# Editing a minibinder against a bacterial protein tyrosine phosphatase

The target is a bacterial protein tyrosine phosphatase: MIHVLFVCLGNICRSPMAEAVFRHLVAEAGLSDQIAVDSAGLGGWHEGEAPHHGTQEVLRKRQIAYDTIVARQIRKEDFASFDYIVCMDEENLAGLRGRAPAGKKLYRLLDFAPELPERNVEDPYYTGRFEHVYRLVEAGCRGLLKHLCAEHGLIYPAD

The starting binder is: QIELSEEDEDFVWDINNEFYDFLYRVMRRAKEAGMDPKKQREIQRIIFEEFQELMEEVREELAR

In silico complex, binder last:
């Protein structure tokens, strides 16, 4: 089982969106028994909350499930339990480096979508641009799934 | 990154938790004051980056 954790600051906008989108893509690829997905925040002040309503709206519009997603703070155990820890922007990456054990590999989501000019997924909490963020997240998640299939010898669906 | 003792790693972990609670309180105050969202985002970036730099120094001292 390959474990993927998406991380942003608060775990209500970007990382829950990435969790929902990636879990959906994994299921469409028939890989749900081989890839597990979760999300967490650097901060813990939203623990117990559902995704932000803007995130819920873009997912609902696309019939992507999010009903099991609940915000939580990242834990020490996550660095051992998750094979891939994937954050949204350079600030998230810096925060993770300050908490991760030496040698733990960390990624930004858009490292998996090099065709896009963006390097970071902006925080829609400040911008309000949830549809734009969705497009970035979807592209990054598709690239991540392709990467996992290549890296772990899984069959990536033709597209 | 310098590997620390378990006690020192716990100390660093606890400081990080306190920082994120502090950051939340600052950003909530900025929002409640009606600060422009672009300026709110820039203030968050500044505070966050300075904290990461300070923690590098803290880790170095703990490892000494």
């Amino acid at each position: 089982m390959i474990h993927v954790l998406f991380v942003c600051l608060g775990n209500i906008c970007r990382s829950p969106m990435a969790e929902a989108v990636f879990r959906h893509l994994v299921a469409e690829a028939g890989l749900s028994d081989q890839i597990a997905v979760d999300s967490a925040g650097l901060g813990g002040w939203h623990e117990g909350e559902a995704p932000h309503h803007g995130t819920q709206e873009v997912l609902r519009k696309r019939q992507i499930a999010y009903d099991t997603i609940v915000a939580r703070q990242i834990r020490k155990e996550d660095f051992a339990s998750f094979d891939y820890i994937v954050c949204m922007d350079e600030e998230n990456l810096a925060g993770l480096r300050g908490r991760a054990p030496a040698g733990k590999k960390l990624y930004r989501l858009l490292d998996f979508a090099p065709e896009l000019p963006e390097r970071n997924v902006e925080d829609p909490y400040y911008t309000g641009r949830f549809e734009h963020v969705y497009r970035l997240v979807e592209a990054g998640c598709r690239g991540l799934l392709k990467h996992l299939c290549a890296e772990h010898g899984l069959i990536y669906p033709a597209d | 990154q310098i590997e620390l003792s378990e006690e020192d790693e716990d100390f660093v972990w606890d400081i990080n938790n306190e920082f994120y609670d502090f950051l939340y309180r600052v950003m909530r105050r900025a929002k409640e004051a009606g600060m422009d969202p672009k300026k709110q985002r820039e203030i968050q970036r500044i505070i966050f980056e300075e904290f990461q730099e300070l923690m590098e120094e803290v880790r170095e001292e703990l490892a000494r």

Every structure and binding outcome here comes from computation rather than experiment.

1. Following Arg41His, the binder is predicted to bind about as strongly as before. Arg41, on the binder's second helix, forms a salt bridge with target Glu91 and lies against target Tyr126. Histidine keeps the tyrosine contact and gives up the bridge, which suggests that the charge pair adds little. The starting design remains the running best.

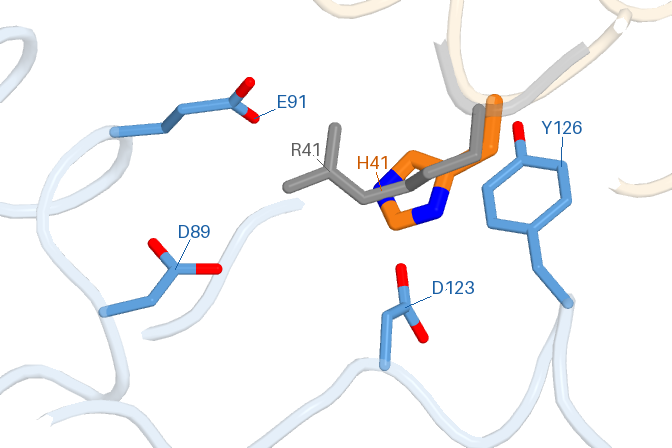
Arg41His, with the old side chain in gray, the new one in orange, and target Asp89, Glu91, Asp123 and Tyr126 in blue. In every panel, a dashed line is a polar contact in that particular model; the text goes by what most predictions agree on, which may be fewer bonds.

2. Assessed against the target, the Gln52Asn variant is predicted to bind less strongly than the running best. Both amides reach target Ala94 from the second helix, but with the shorter one, binder Phe48, a turn away, loses touch with target Leu42. The cost may therefore be indirect, though the contacts don't settle it. The edit is dropped.

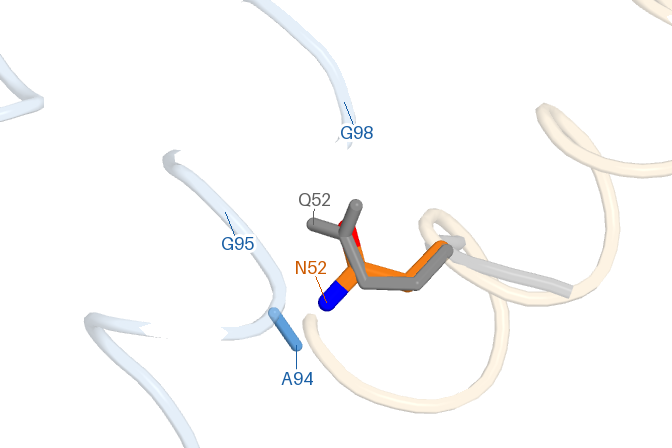
Gln52Asn, shown with target Ala94, Gly95 and Gly98.

3. When you put Trp13Tyr into the binder, predicted affinity falls sharply. From the first helix, the tryptophan spreads across target Ile74, Arg75, Lys76, Phe79 and Arg99, with a backbone hydrogen bond to Arg99. Tyrosine hydrogen-bonds to the Lys76 backbone but covers only Lys76 and Arg99, and binder Arg45 and Phe48 lose target Glu91 and Leu42, respectively. A new polar bond apparently cannot replace the broad face of the indole, so Trp13 stays.

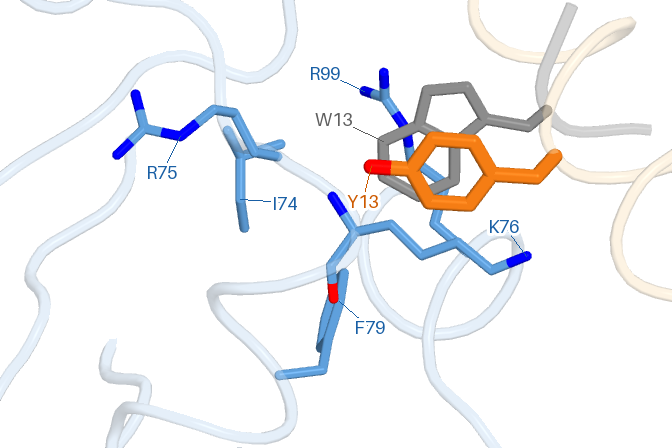
Trp13Tyr among target Ile74, Arg75, Lys76, Phe79 and Arg99.

4. Variant Gln52His shows essentially no change in computed affinity. The ring rests against target Gly95, where glutamine met the neighboring Ala94. Set beside asparagine, this hints that position 52 needs enough reach toward the target helix more than it needs an amide. The running best keeps glutamine.

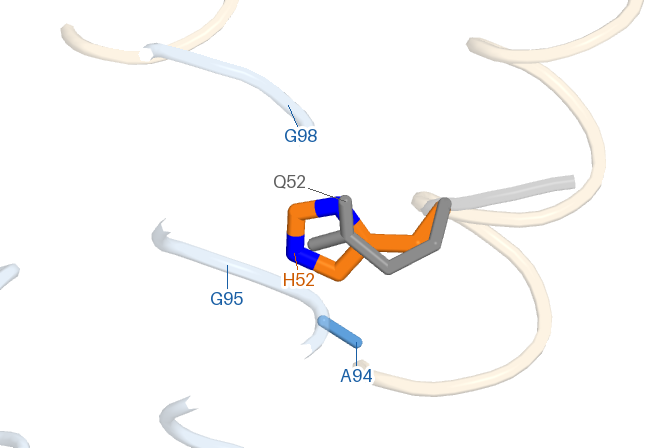
Gln52His beside target Ala94, Gly95 and Gly98.

5. Following Asn16Ala, modelled binding is about as strong as before. Alanine on the first helix still touches target Arg99, as asparagine does, so the amide looks dispensable. Elsewhere, binder Trp13 loses its backbone hydrogen bond to Arg99 and Phe48 leaves target Gly95, while binder Gln1 bonds to the backbone of target Arg97 and Tyr20 reaches target Trp45. The edit is not kept.

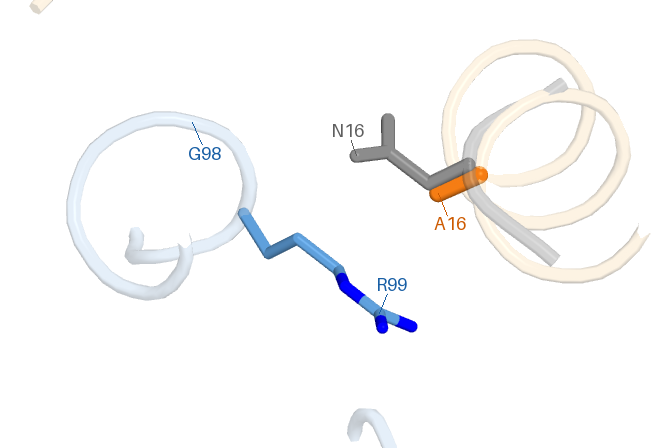
Asn16Ala with target Gly98 and Arg99.

6. The Asn16Tyr variant is expected to bind about as strongly as the running best. The larger side chain adds target Gly98 to its Arg99 contact, but binder Trp13 and Asn17 lose their hydrogen bonds to Arg99. Extra packing, here and elsewhere, may simply offset the lost polar interactions. Asn16 stays.

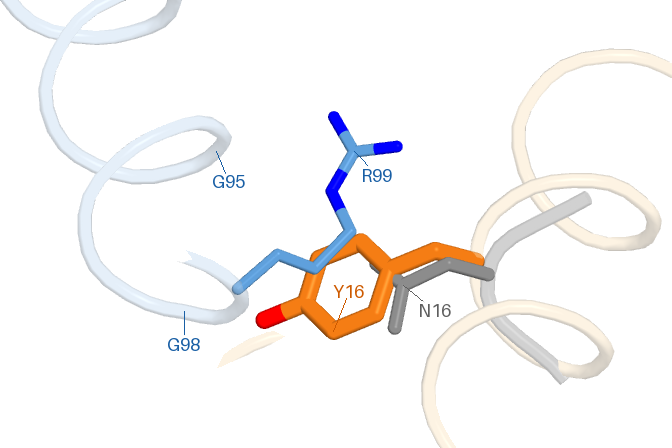
Asn16Tyr with target Gly95, Gly98 and Arg99.

7. When you put Pro37Lys into the binder, predicted affinity rises. Proline, early in the second helix, only grazes target Tyr126. Lysine lies against that ring and hydrogen-bonds to the backbone of target Tyr125, although binder Lys31 loses its own bond to Tyr125. A long aliphatic stem ending in a hydrogen-bond donor plausibly suits this mix of aromatic surface and accessible backbone. Farther off, binder Glu3 gains target Ala102 and binder Arg45 eases away from target Glu91. This becomes the running best.

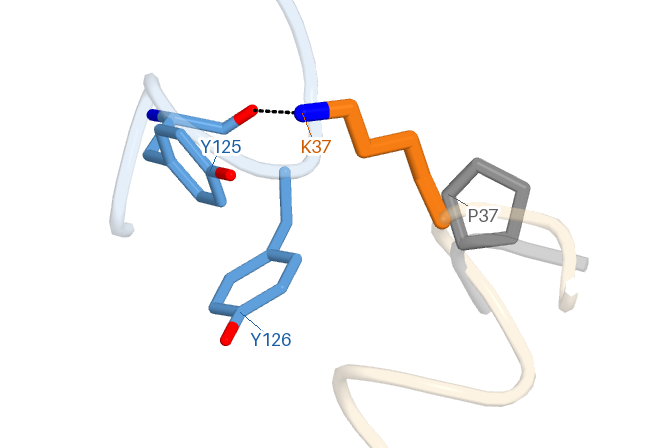
Pro37Lys next to target Tyr125 and Tyr126.

8. Variant Lys37Tyr gives no appreciable change in predicted affinity. Tyrosine retains the contact with target Tyr126 but not the hydrogen bond to the Tyr125 backbone. The gain in the previous step may thus owe more to covering Tyr126, or to removing proline, than to that bond. Lys37 is carried forward.

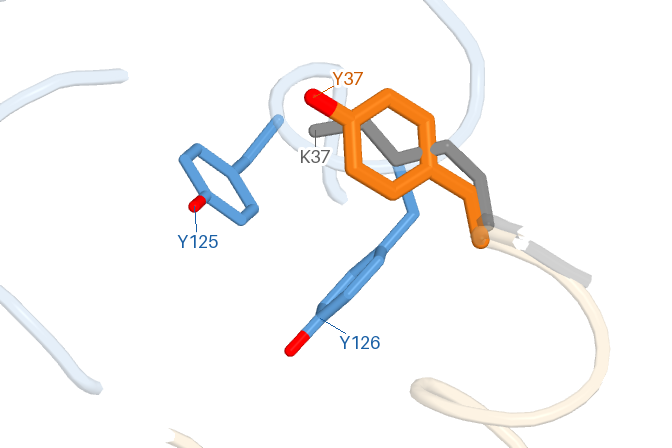
Lys37Tyr next to target Tyr125 and Tyr126.

9. Following Tyr20Asn, the binder is predicted to bind much more weakly. In the running best, this first-helix ring sits against target Leu9, Leu42, Gly43 and Trp45. Asparagine trades all of that for a hydrogen bond to the Leu42 backbone. Binder Phe48 also loses Leu42, and Trp13 its bond to target Arg99. A small polar group probably leaves this largely hydrophobic patch poorly covered, and the edit is dropped.

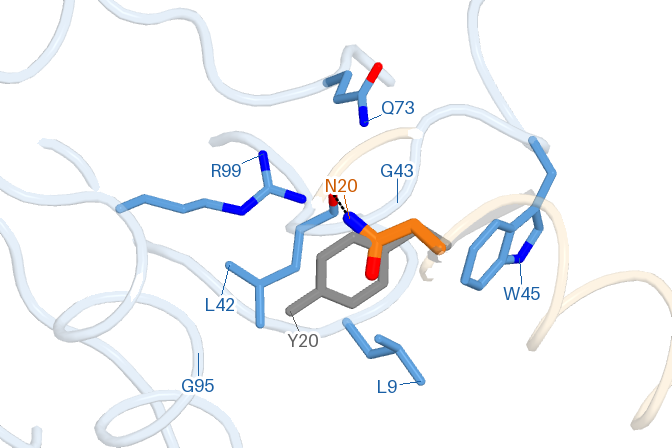
Tyr20Asn with surrounding target residues, including Leu9, Leu42, Gly43 and Trp45.

10. For the Tyr24Val variant, computed binding is far weaker than for the running best. Valine, on the first helix, still contacts target Trp45 as tyrosine does, and the only contact lost is between binder Glu3 and target Ala102. That hardly explains so large a drop. A beta-branched side chain may sit awkwardly in the helix or against the indole. The edit is discarded.

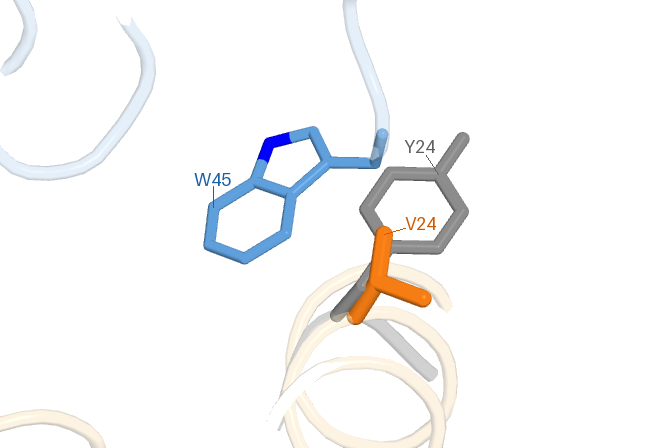
Tyr24Val beside target Trp45.

11. When you put Gln44Ala into the binder, modelled affinity falls steeply. Glutamine reaches from the second helix to lie against target Tyr126 and hydrogen-bond to it, whereas alanine makes no lasting contact with the target. The effects spread: binder Phe48 exchanges target Leu42 for Ala94, and the binder's N-terminus lets go of target Ala100 and Ala102. Gln44 seems to help seat the binder as a whole, and it stays.

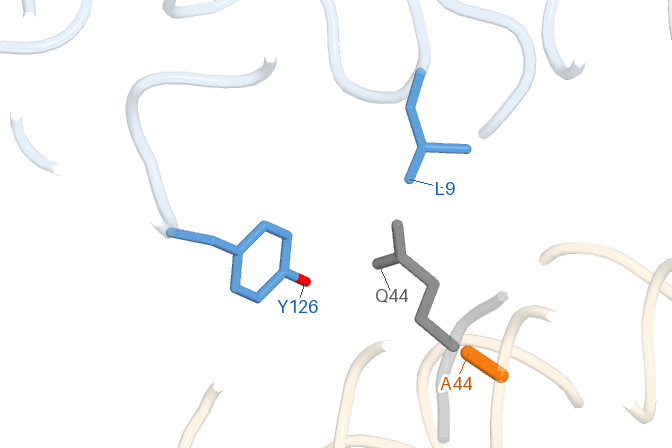
Gln44Ala with target Leu9 and Tyr126.

12. Variant Tyr24Gly brings a gain in predicted affinity. Glycine only brushes target Trp45, but the adjacent binder Leu23 now settles against that ring. Binder Lys37 also adds packing with target Tyr125, while Glu3 and Trp13 lose target Ala102 and Ile74, respectively. Removing the side chain may allow a fit around Trp45 that neither tyrosine nor valine permits, in which case valine's problem is its shape and not its smaller size. This becomes the running best, with Lys37 retained.

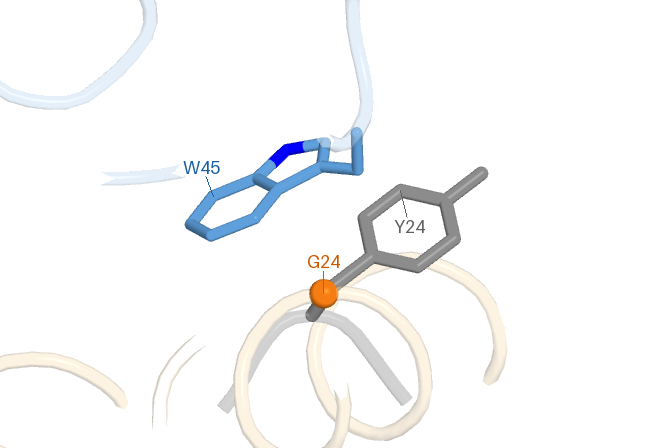
Tyr24Gly beside target Trp45.

13. Following Glu49Arg, predicted binding is about as strong as before. Glu49, on the second helix, lies near target Glu91, a pairing of like charges. Arginine removes that pairing but finds no stable partner on the target. The repulsion is perhaps mild, or screened by solvent, and the edit is not kept.

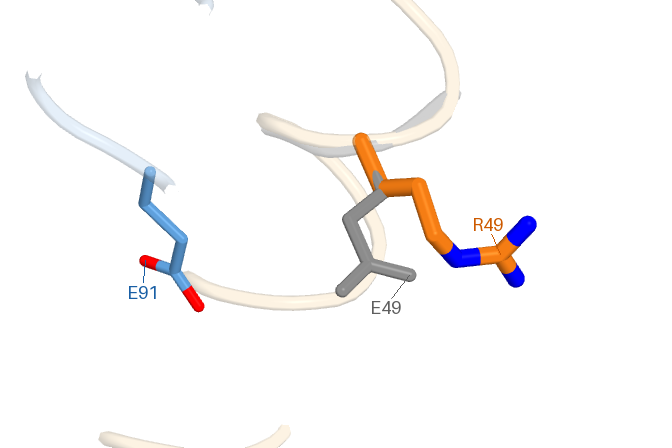
Glu49Arg with target Glu91.

14. Assessed in the current background, the Arg41His variant is expected to bind about as strongly as the running best. As in the first step, the salt bridge to target Glu91 goes and the contact with target Tyr126 survives. Here binder Gln44 also loses its packing against Tyr126, while binder Glu49 is no longer close to Glu91. The bridge again looks optional, but with nothing gained, Arg41 stays.

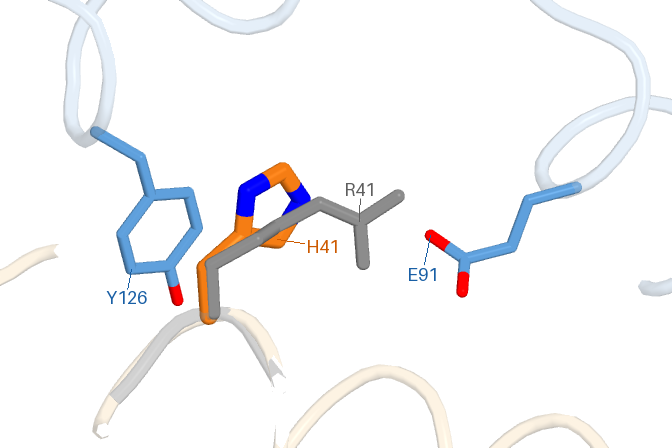
Arg41His with target Glu91 and Tyr126.

15. When you put Asn16Ala into the running best, computed affinity holds. Alanine now scarcely reaches target Arg99, which asparagine contacts. Binder Trp13 again loses its bond to Arg99 but recovers target Ile74, Phe48 picks up target Leu9, and Gln1 bonds to the backbone of target Arg97. These shifts appear to cancel, and the edit is not carried forward.

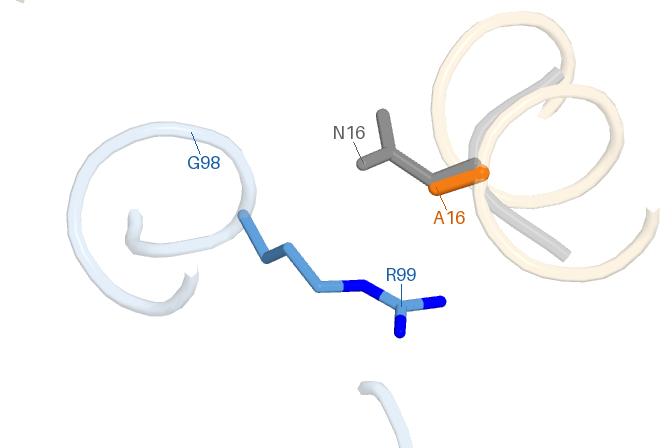
Asn16Ala with target Gly98 and Arg99.

16. Variant Tyr20Trp shows a large loss in predicted affinity. Tryptophan keeps tyrosine's contacts with target Leu9, Leu42 and Gly43 and even adds Trp45, so its own contacts don't explain the result. On the other helix, however, binder Phe48 moves from target Leu42 to Ala94 and Gly95, and Gln52 loses Ala94. The bulkier ring may disturb how the two helices share this surface. Tyr20 stays.

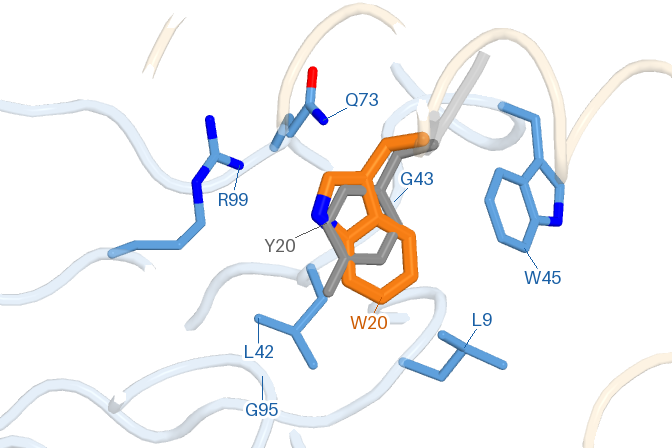
Tyr20Trp with surrounding target residues, including Leu9, Leu42, Gly43, Trp45 and Gly95.

17. Following Arg45Ser, the binder is modelled to bind about as strongly as before. Arginine on the second helix makes only glancing contact with target Glu91, whereas serine hydrogen-bonds to it. Meanwhile, binder Lys37 loses its packing against target Tyr125. A hydrogen bond that competes with water often gains little, which may be the case here. The edit is not kept.

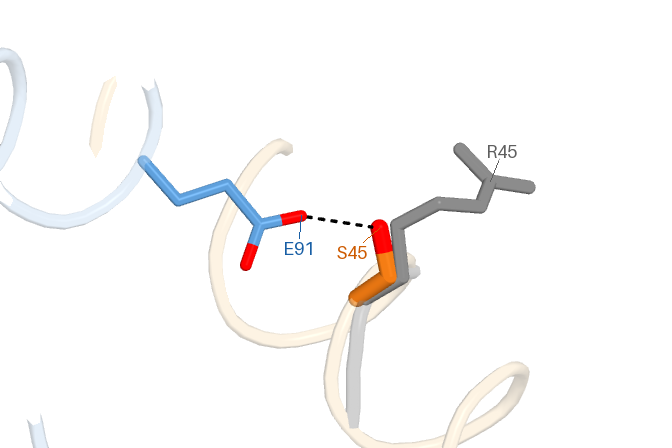
Arg45Ser with target Glu91.

18. The Asn17Thr variant is predicted to bind about as strongly as the running best. Both side chains hydrogen-bond from the first helix to target Arg99, so either small polar residue seems to serve. Binder Gln1 gains a bond to the backbone of target Arg97, and Phe48 loses target Leu42, which cautions against blaming that loss alone for earlier drops. Asn17 stays.

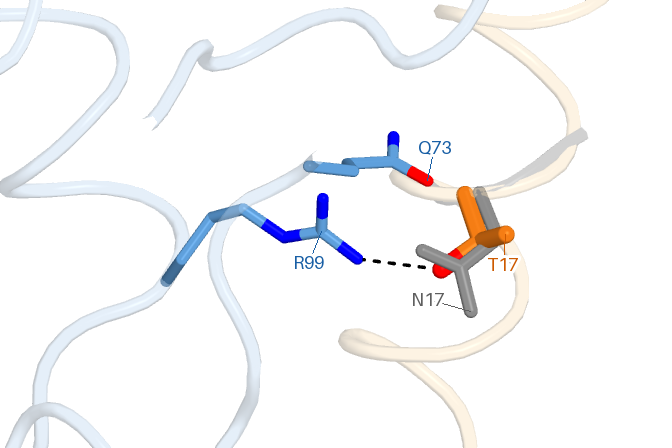
Asn17Thr with target Gln73 and Arg99.

The best design overall is Tyr24Gly/Pro37Lys, which has a confidently modelled interface and is predicted to bind far more strongly than the starting binder: QIELSEEDEDFVWDINNEFYDFLGRVMRRAKEAGMDKKKQREIQRIIFEEFQELMEEVREELAR

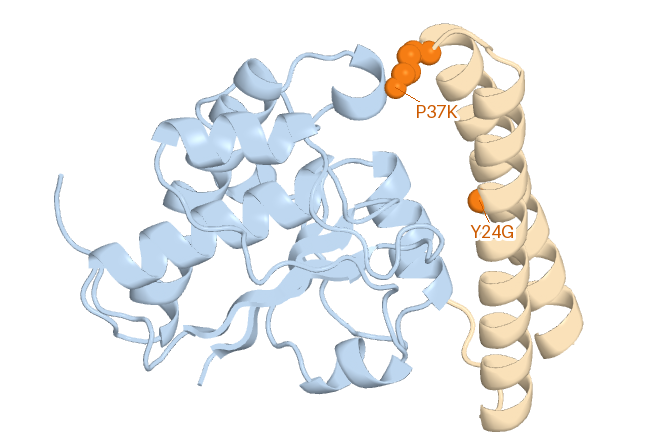
The final complex, with the target in pale blue, the binder in pale orange, and the Tyr24Gly/Pro37Lys edits as orange spheres.

The predictions favor an interface built on binder Trp13, Tyr20 and Gln44. Position 13 wants a broad aromatic face against target Arg75, Lys76, Phe79 and Arg99. Position 20 wants a tyrosine-sized ring over target Leu9, Leu42 and Gly43, and position 44 a side chain that can both lie against target Tyr126 and hydrogen-bond to it. Around these, the models prefer a residue at 37 long enough to cover Tyr126, either lysine or tyrosine, and glycine at 24, with binder Leu23 meeting target Trp45.

The substitutions to avoid are tyrosine at 13, asparagine or tryptophan at 20, valine at 24, alanine at 44 and, less severely, asparagine at 52, where glutamine or histidine serves. Positions 16 and 17 tolerate the edits tried, and adjusting charges or hydrogen bonds around target Glu91 from positions 41, 45 and 49 leaves predicted affinity about where it was. On this surface, the predictions appear to reward a close fit to the aromatic and hydrophobic patches more than added bulk or charge pairing.